Sequence changes in a minibinder against a PPOX class F420-dependent oxidoreductase

Target, a protein from unclassified Chloroflexota (possibly a single domain of it): MADEKPSIQFSERQRAYLAYPHYAVLATLSADGSPQLSTTWFGLEGDKIVINIEKESLKARHIKRDPRVAISIPHGGRYVAIKGRAEFDENQDQTEARADLIKLGYRYYGSIEGMNQVESFGSAPRLTIYIIPEKITSVGV

Starting minibinder, 79 residues: MKSNMSQKEKERYLLEQLKIIKDLKEKGKLSQKDRVEVVEYLAKKLGVDEEVIAIIVILVIQSGKVDDSHIKVFRKFSN

Backbone model:
Amino acid sequence: MADEKPSIQFSERQRAYLAYPHYAVLATLSADGSPQLSTTWFGLEGDKIVINIEKESLKARHIKRDPRVAISIPHGGRYVAIKGRAEFDENQDQTEARADLIKLGYRYYGSIEGMNQVESFGSAPRLTIYIIPEKITSVGV
Amino acid sequence: MKSNMSQKEKERYLLEQLKIIKDLKEKGKLSQKDRVEVVEYLAKKLGVDEEVIAIIVILVIQSGKVDDSHIKVFRKFSN
Repeated sequence: MADEKPSIQFSERQRAYLAYPHYAVLATLSADGSPQLSTTWFGLEGDKIVINIEKESLKARHIKRDPRVAISIPHGGRYVAIKGRAEFDENQDQTEARADLIKLGYRYYGSIEGMNQVESFGSAPRLTIYIIPEKITSVGV
Repeated sequence: MKSNMSQKEKERYLLEQLKIIKDLKEKGKLSQKDRVEVVEYLAKKLGVDEEVIAIIVILVIQSGKVDDSHIKVFRKFSN
């Protein structure tokens, strides 16, 4: 029986840093292997990073083809950076995917009124993605 | 007077209230102030964080539909 590799865990200091809604930079891989960067919201669920992106976006196409990702969460010379793999259900329920987006909106806007700003993101289908850490690096954290 | 609802009672009540909210929105009778007040009321009534109700109300307003998927969201975020 093959044992599952132990999950990589964030330290308490890293968790405290990630509790604040810093903007994150996501790296995905193009078809030719070159990196693509984009700014995104993130959340933390257990030891997984959660992001929510448009299902038909360029970064979603990258991740569907090659699940290797990196995400850096910088602030003022400090950062937590995660190298990992994207996990997602391509057929995920769209009500739940939209709910995940709205929940991230609450984290970043910080109020019920601010959550209404999520309506400006349009009605395009969403994809909730979990980034499973394989290596965590931090500076100043 | 009922002070505690079972989970099943909460879900049924929420579903009923979401249908009313959908109908009010369709009739143009659901202002932004009304949305805030409804969220506050339902969160208190159901004993959950306002965030949970706000997510679900926004889902209904955006989709124009109420179905069991909203109850699945309620279960997911109420724990």

The site comprises two helical stretches of the target, T95 to Y106 and M115 to E119, the connecting loop around I112, and nearby F121. Binder helix 3 lies against A99, I102 and M115, helix 2 meets I112, N116 and E119, and helix 4 runs along T95 to K103. Residues numbered above 79 always belong to the target, and all others to the binder.

All structures and binding effects are computed, and none is measured. Each step modifies the parent sequence, meaning the best design so far, and is compared with it.

Step 1. The changes are Q to L at position 32, E to G at 51 and L to K at 59. Q32 hydrogen-bonds to target N116, E51 pairs with K103 and touches Y106, and L59 packs against T95, R98, A99 and I102. Predicted affinity is severely compromised, and the parent sequence stays. No reliable complex emerges. A charge in a largely nonpolar patch and a helix-weakening glycine are both plausible causes.

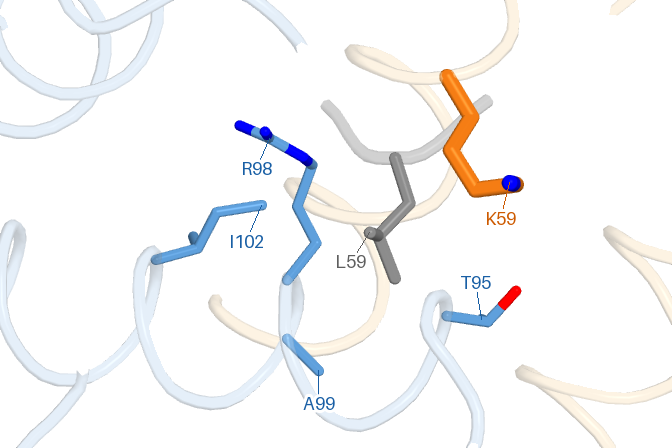
L to K at binder position 59 near target T95, R98, A99 and I102, with the old side chain gray, the new one orange and target residues blue. Only one of the repeated predictions is pictured each time, with dashes for its possible hydrogen bonds; the text goes by what most predictions agree on, which may be fewer bonds.

Step 2. The change is F to V at position 77, in helix 4, where the ring rests on target A99 and K103. Predicted binding is weaker, so F77 stays. Valine makes no lasting target contact, and the salt bridges from E51 to K103 and K76 to D100 disappear, although K76 picks up E96. Valine may be too short to cover this edge.

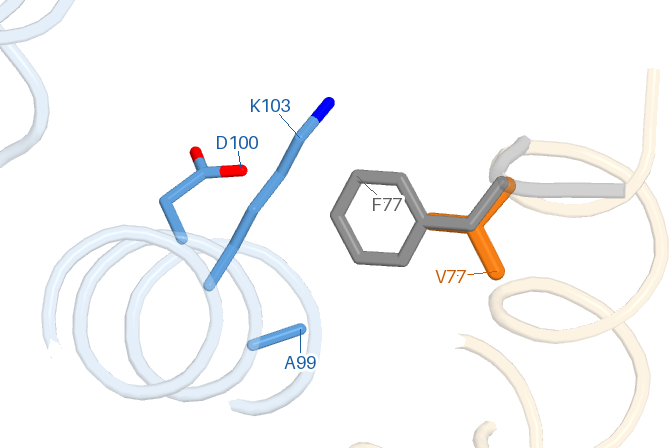
F to V at binder position 77, beside target A99, D100 and K103.

Step 3. The change is E to L at position 51, in helix 3, replacing the partner of target K103 and Y106. Modeled binding gets better, and this becomes the parent sequence. L51 keeps Y106 and reaches M115, while R35 takes over from Q32 in hydrogen-bonding to N116. Added nonpolar contact probably outweighs the lost salt bridge in this background.

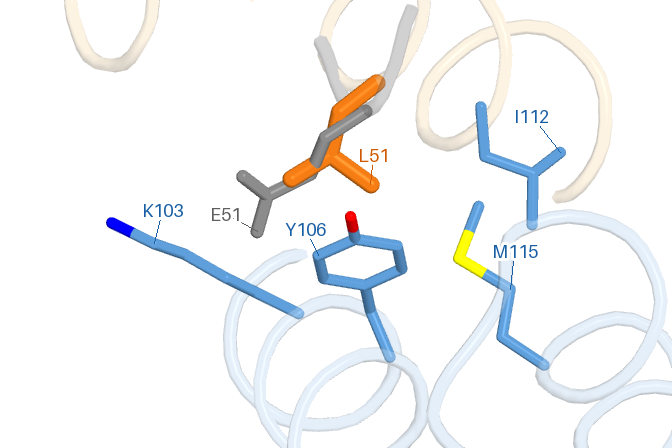
E to L at binder position 51, with target K103, Y106, I112 and M115.

Step 4. The changes are R to K at position 35, Q to W at 62 and S to L at 69. R35 engages target N116 and E119, Q62 hydrogen-bonds to the V118 backbone, and S69 to T95. In the model, the set appears to impair binding greatly, and it is dropped. K35 keeps only E119, W62 lies on R98, and L69 touches D93 and T95. Trading hydrogen bonds for bulk may be the cost.

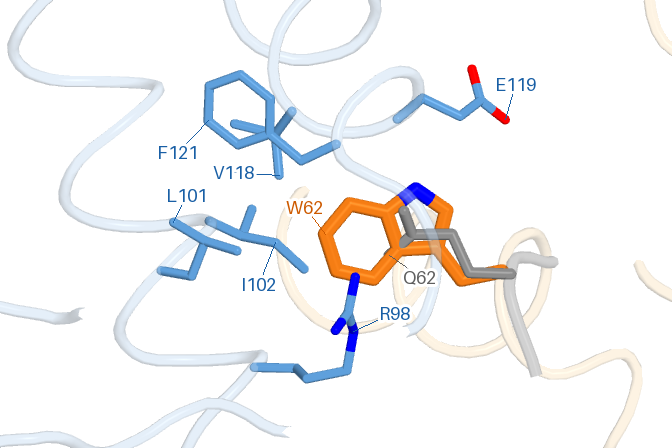
Q to W at binder position 62, near target R98, V118, E119 and F121.

Step 5. The changes are Q to H at position 32, R to K at 35 and A to F at 54. Q32 now only grazes target N116, R35 engages N116 and E119, and A54 scarcely reaches I112 and M115. Predicted affinity is improved, and all three enter the parent sequence. H32 rests on E113 and N116, while K35 keeps arginine's partners and adds M115. F54 spreads across I102, Y106, I112, M115 and V118. Filling this hydrophobic hollow is a likely benefit, though the changes are not tested separately.

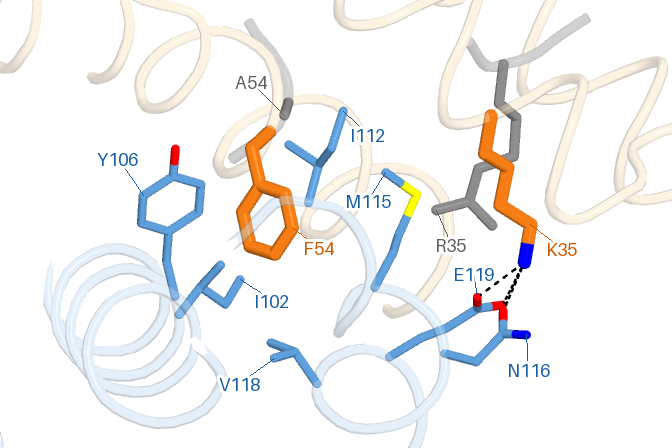
A to F at binder position 54 and R to K at 35, with target I102, Y106, I112, M115, N116 and E119.

Step 6. The change is F to L at position 77, again removing the ring from target A99 and K103. Computed binding is about the same, and the parent sequence is kept. Like valine, leucine has no persistent target contact, so the contacts do not explain its milder effect. Its greater helix propensity, or the different parent sequence, may matter.

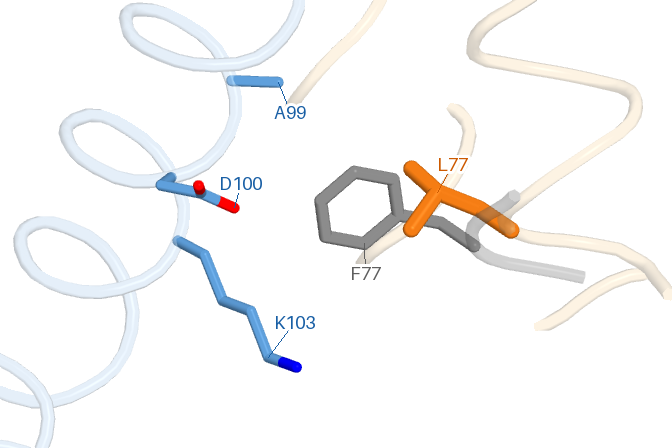
F to L at binder position 77, beside target A99, D100 and K103.

Step 7. The changes are E to I at position 50, S to H at 69 and K to M at 76. E50 brushes target I112, S69 touches T95, and K76 pairs with E96. Predicted binding gets much worse, and none is adopted. I50 grazes Y106, H69 remains on T95, and M76 meets E96 without a complementary charge. Losing that salt bridge, and the one from K25 to E119, may contribute.

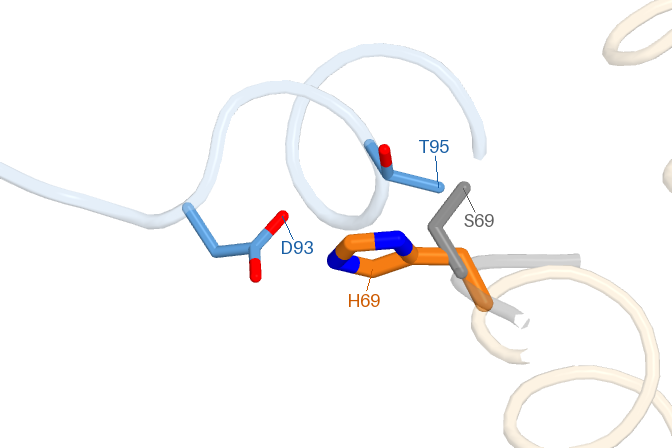
S to H at binder position 69, next to target D93 and T95.

Step 8. The changes are K to G at position 35, L to F at 51 and L to F at 59. K35 contacts target M115, N116 and E119, L51 lies on K103 and Y106, and L59 occupies the patch around A99. The model indicates greatly impaired binding, so the parent sequence stands. The binder has no dependable placement. Glycine removes a polar anchor, and the rings may crowd helix 3 off the surface.

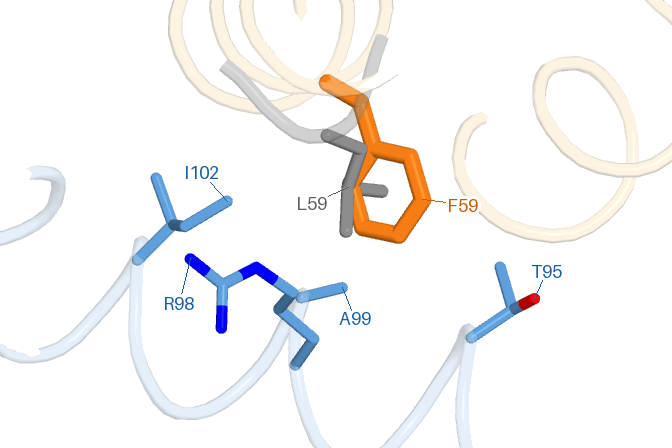
L to F at binder position 59, with target T95, R98, A99 and I102.

Step 9. The changes, all in helix 3, are I to A at position 55, I to V at 58 and L to Y at 59. All three original residues touch target I102, with I55 also on A99 and K103, and I58 on M115 and V118. Predicted affinity is heavily compromised, and the set is discarded. No convincing complex forms. Shrinking two side chains while enlarging their neighbor probably spoils a close fit.

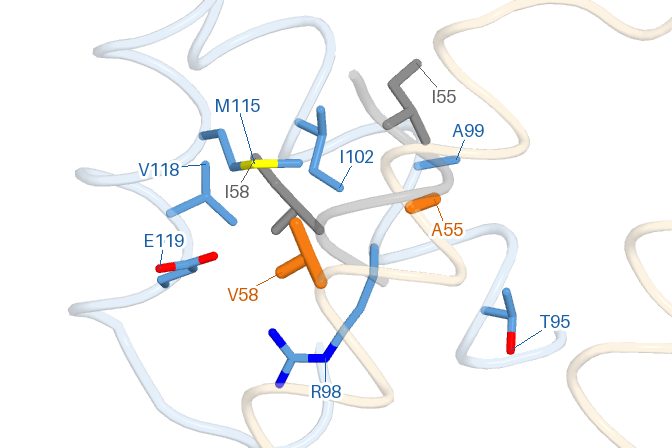
I to V at binder position 58 and I to A at 55, with target A99, I102, M115 and V118.

Step 10. The changes are L to I at position 51, Q to E at 62 and K to Q at 76. L51 touches target K103 and Y106, Q62 hydrogen-bonds to the V118 and E119 backbone, and K76 pairs with E96. Expected binding is much weaker, leaving the parent sequence in place. I51 retains only Y106, E62 turns to R98, and Q76 hardly reaches E96. Glutamate cannot donate hydrogen bonds as glutamine does, and its new salt bridge may not repay these losses.

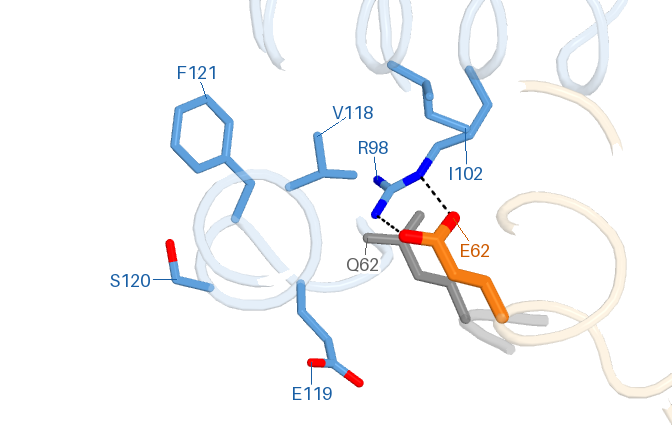
Q to E at binder position 62, near target R98, V118 and E119.

Step 11. The changes are H to Y at position 32, I to N at 55 and K to R at 72. H32 touches target E113 and N116, I55 packs on A99, I102 and K103, and K72 pairs with E96. Modeled binding gets far worse, and nothing is carried forward. Y32 and N55 hydrogen-bond to the backbone of I112 and A99 respectively, and R72 bridges D93 and E96. Despite these additions, burying polar asparagine against I102 may be costly.

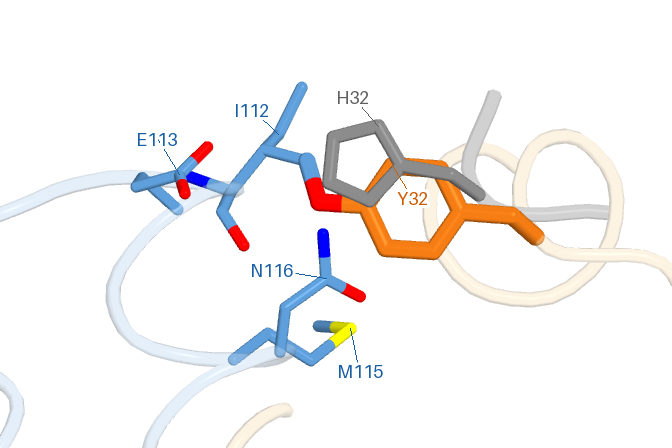
H to Y at binder position 32, with target I112, E113, M115 and N116.

Step 12. The changes are K to S at position 35, L to P at 59 and K to Y at 76. The lysines pair with target E119 and E96 respectively, and L59 sits against A99 and I102. The combination is predicted to impair binding severely and is rejected. Its position on the target is unresolved. Proline probably distorts helix 3, and both lysine charges are also gone.

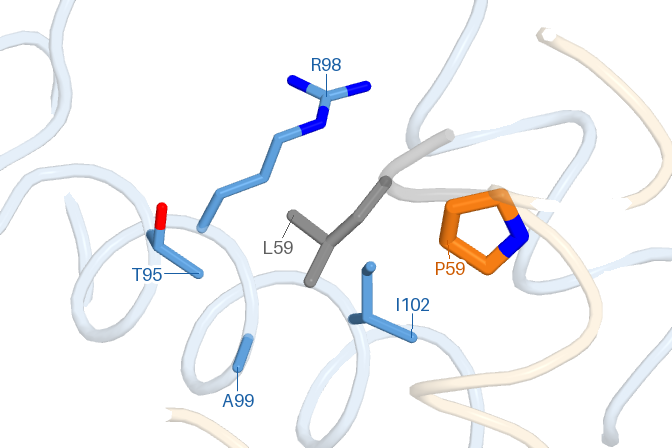
L to P at binder position 59, with target T95, R98, A99 and I102.

Step 13. The sole change is I to F at position 55, which faces target A99, I102 and K103. Predicted affinity is sharply compromised, so I55 stays. This change alone leaves no credible bound arrangement. Both side chains are hydrophobic, which points to shape: the space against the target helix appears too tight for a ring.

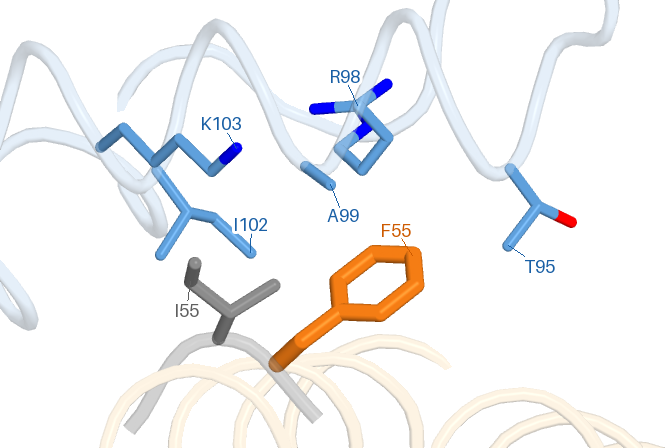
I to F at binder position 55, facing target A99, I102 and K103.

Step 14. The changes are V to S at position 36, I to Y at 58 and K to R at 76. V36 touches target I112, I58 packs on I102, M115 and V118, and K76 pairs with E96. Computed binding is weaker, and the parent sequence is retained. Y58 reaches F121 and the V118 backbone, and R76 adds D100 and Y130, but S36 nearly loses I112. Uncovering that hydrophobic residue may outweigh the new contacts.

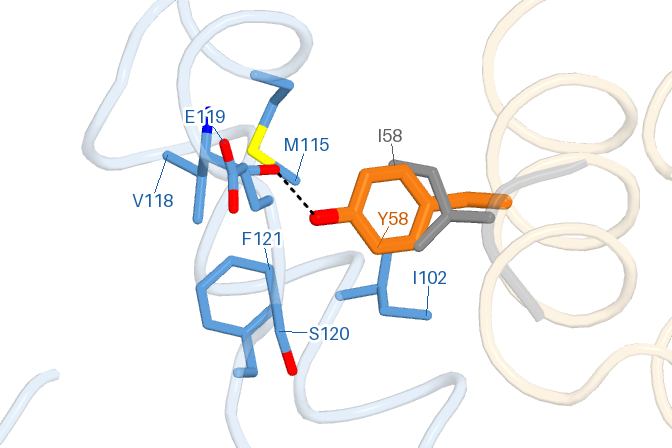
I to Y at binder position 58, with target I102, M115, V118 and F121.

Step 15. The changes are H to F at position 32, E to K at 40 and I to T at 58. H32 touches target E113 and N116, E40 lies on I112, and I58 meets I102, M115 and V118. Predicted binding stays roughly where it was, as does the parent sequence. F32 adds M115, K40 pairs with E113, and T58 keeps I102 and V118 but loses M115. Gains and losses may cancel.

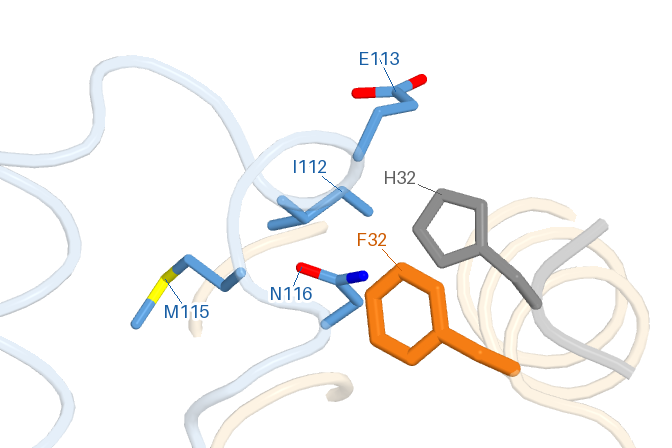
H to F at binder position 32, with target I112, E113, M115 and N116.

Step 16. The changes are S to T at position 6, V to I at 36 and L to E at 51. S6, in a loop, has no stable target contact, V36 touches target I112, and L51 lies on K103 and Y106. In the model, the set appears to enhance binding, and it becomes the parent sequence. T6 stays clear of the target, I36 covers I112 and E113, and E51 restores the K103 salt bridge. This reverses step 3. With F54 now on M115, leucine may have less to offer, or I36 may supply the gain.

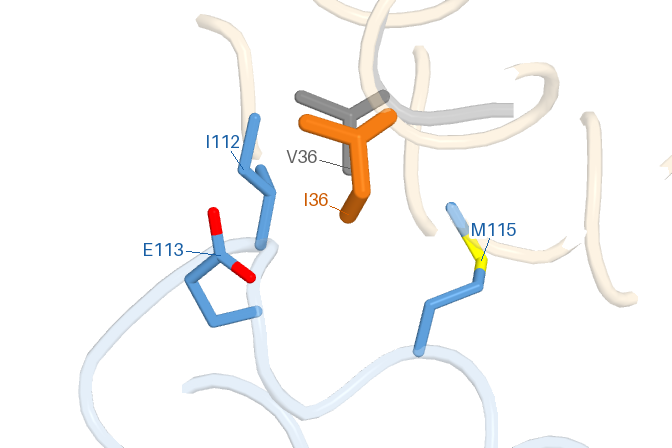
V to I at binder position 36, near target I112, E113 and M115.

Step 17. The changes are E to Q at position 50, F to V at 54 and Q to E at 62. E50 touches target I112, F54 fills the hollow between I102 and the loop, and Q62 hydrogen-bonds to the V118 and E119 backbone. Predicted affinity is compromised, and the set is not kept. Q50 skims Y106, V54 holds only Y106 and I112, and E62 again turns to R98. An underfilled hollow and lost backbone bonds could both contribute.

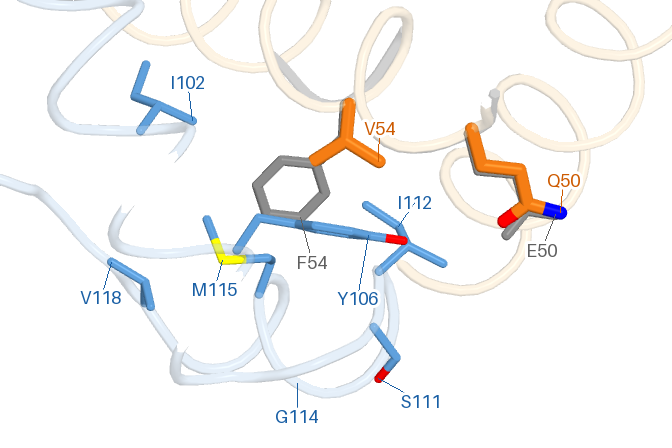
F to V at binder position 54 and E to Q at 50, with target I102, Y106, I112 and M115.

Step 18. The changes are I to M at position 36, F to W at 54 and K to N at 76. I36 covers target I112 and E113, F54 occupies the hollow, and K76 bridges E96 and D100. Modeled binding is much weaker, so the parent sequence remains. M36 moves to S111, and N76 only hydrogen-bonds to E96. W54 bonds to the S111 backbone but leaves I102, M115 and V118, suggesting that it is too large to seat deeply.

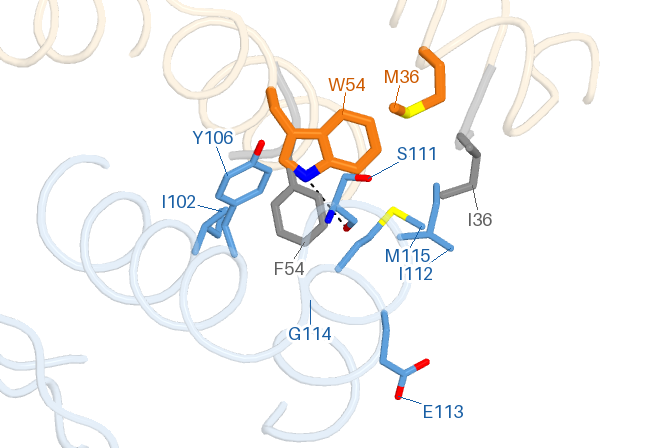
F to W at binder position 54 and I to M at 36, with target Y106, S111, I112 and M115.

Step 19. The changes are I to L at position 36, V to A at 39 and F to M at 54. I36 touches target I112 and E113, V39 touches I112 and M115, and F54 sits in the hollow. Predicted binding gets far worse, and the changes are dropped. L36 preserves its contacts, but A39 loses the target and M54 keeps only I112 and M115. Thinner hydrophobic packing is the likely cause.

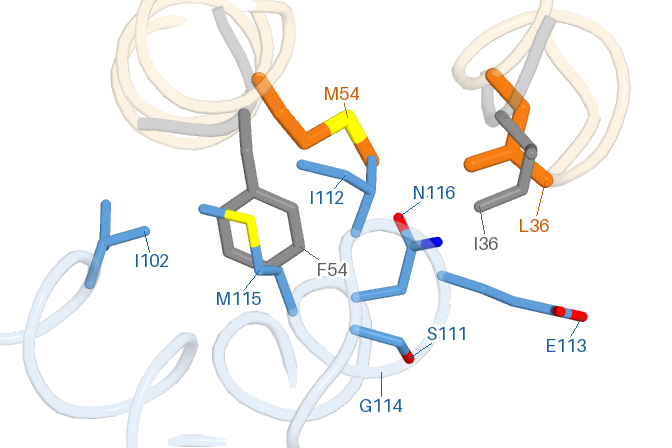
F to M at binder position 54 and I to L at 36, with target I102, I112, E113 and M115.

The best design comes from step 16. It differs from the start by T6, H32, K35, I36 and F54, and is predicted to bind far better, with a confidently modeled interface.

Final minibinder: MKSNMTQKEKERYLLEQLKIIKDLKEKGKLSHKDKIEVVEYLAKKLGVDEEVIFIIVILVIQSGKVDDSHIKVFRKFSN

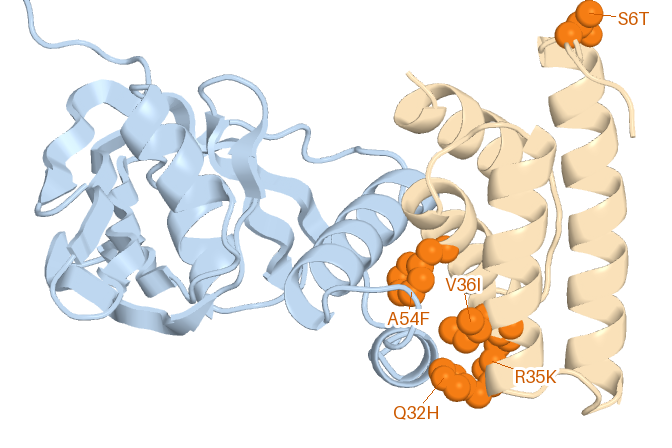
The final complex, with the target pale blue, the binder pale orange and side chains that differ from the start as orange spheres.

The predictions favor a closely fitted hydrophobic face on binder helix 3. Phenylalanine at 54 fills the hollow lined by target I102, Y106, I112, M115 and V118 more fully than alanine, valine, methionine or tryptophan. I55, I58 and L59 provide medium aliphatic side chains around I102, although threonine at 58 is tolerated in one combination. I36 and V39 cover target I112, and F77 covers A99 and K103, with leucine an apparent alternative.

Around this core, the models favor positive side chains opposite target E119 (K25 and K35) and opposite E96 and D100 (K72 and K76), and glutamine at 62 for backbone hydrogen bonds. Position 51 accepts glutamate or leucine, depending on context.

The clearest thing to avoid is a phenyl ring at 55. Evidence from combined changes also argues against small or polar residues at 55, glutamate or tryptophan at 62, smaller residues at 36 or 39, loss of charge at 35 or 76, and replacement of L59, since no variant lacking it yields a reliable complex.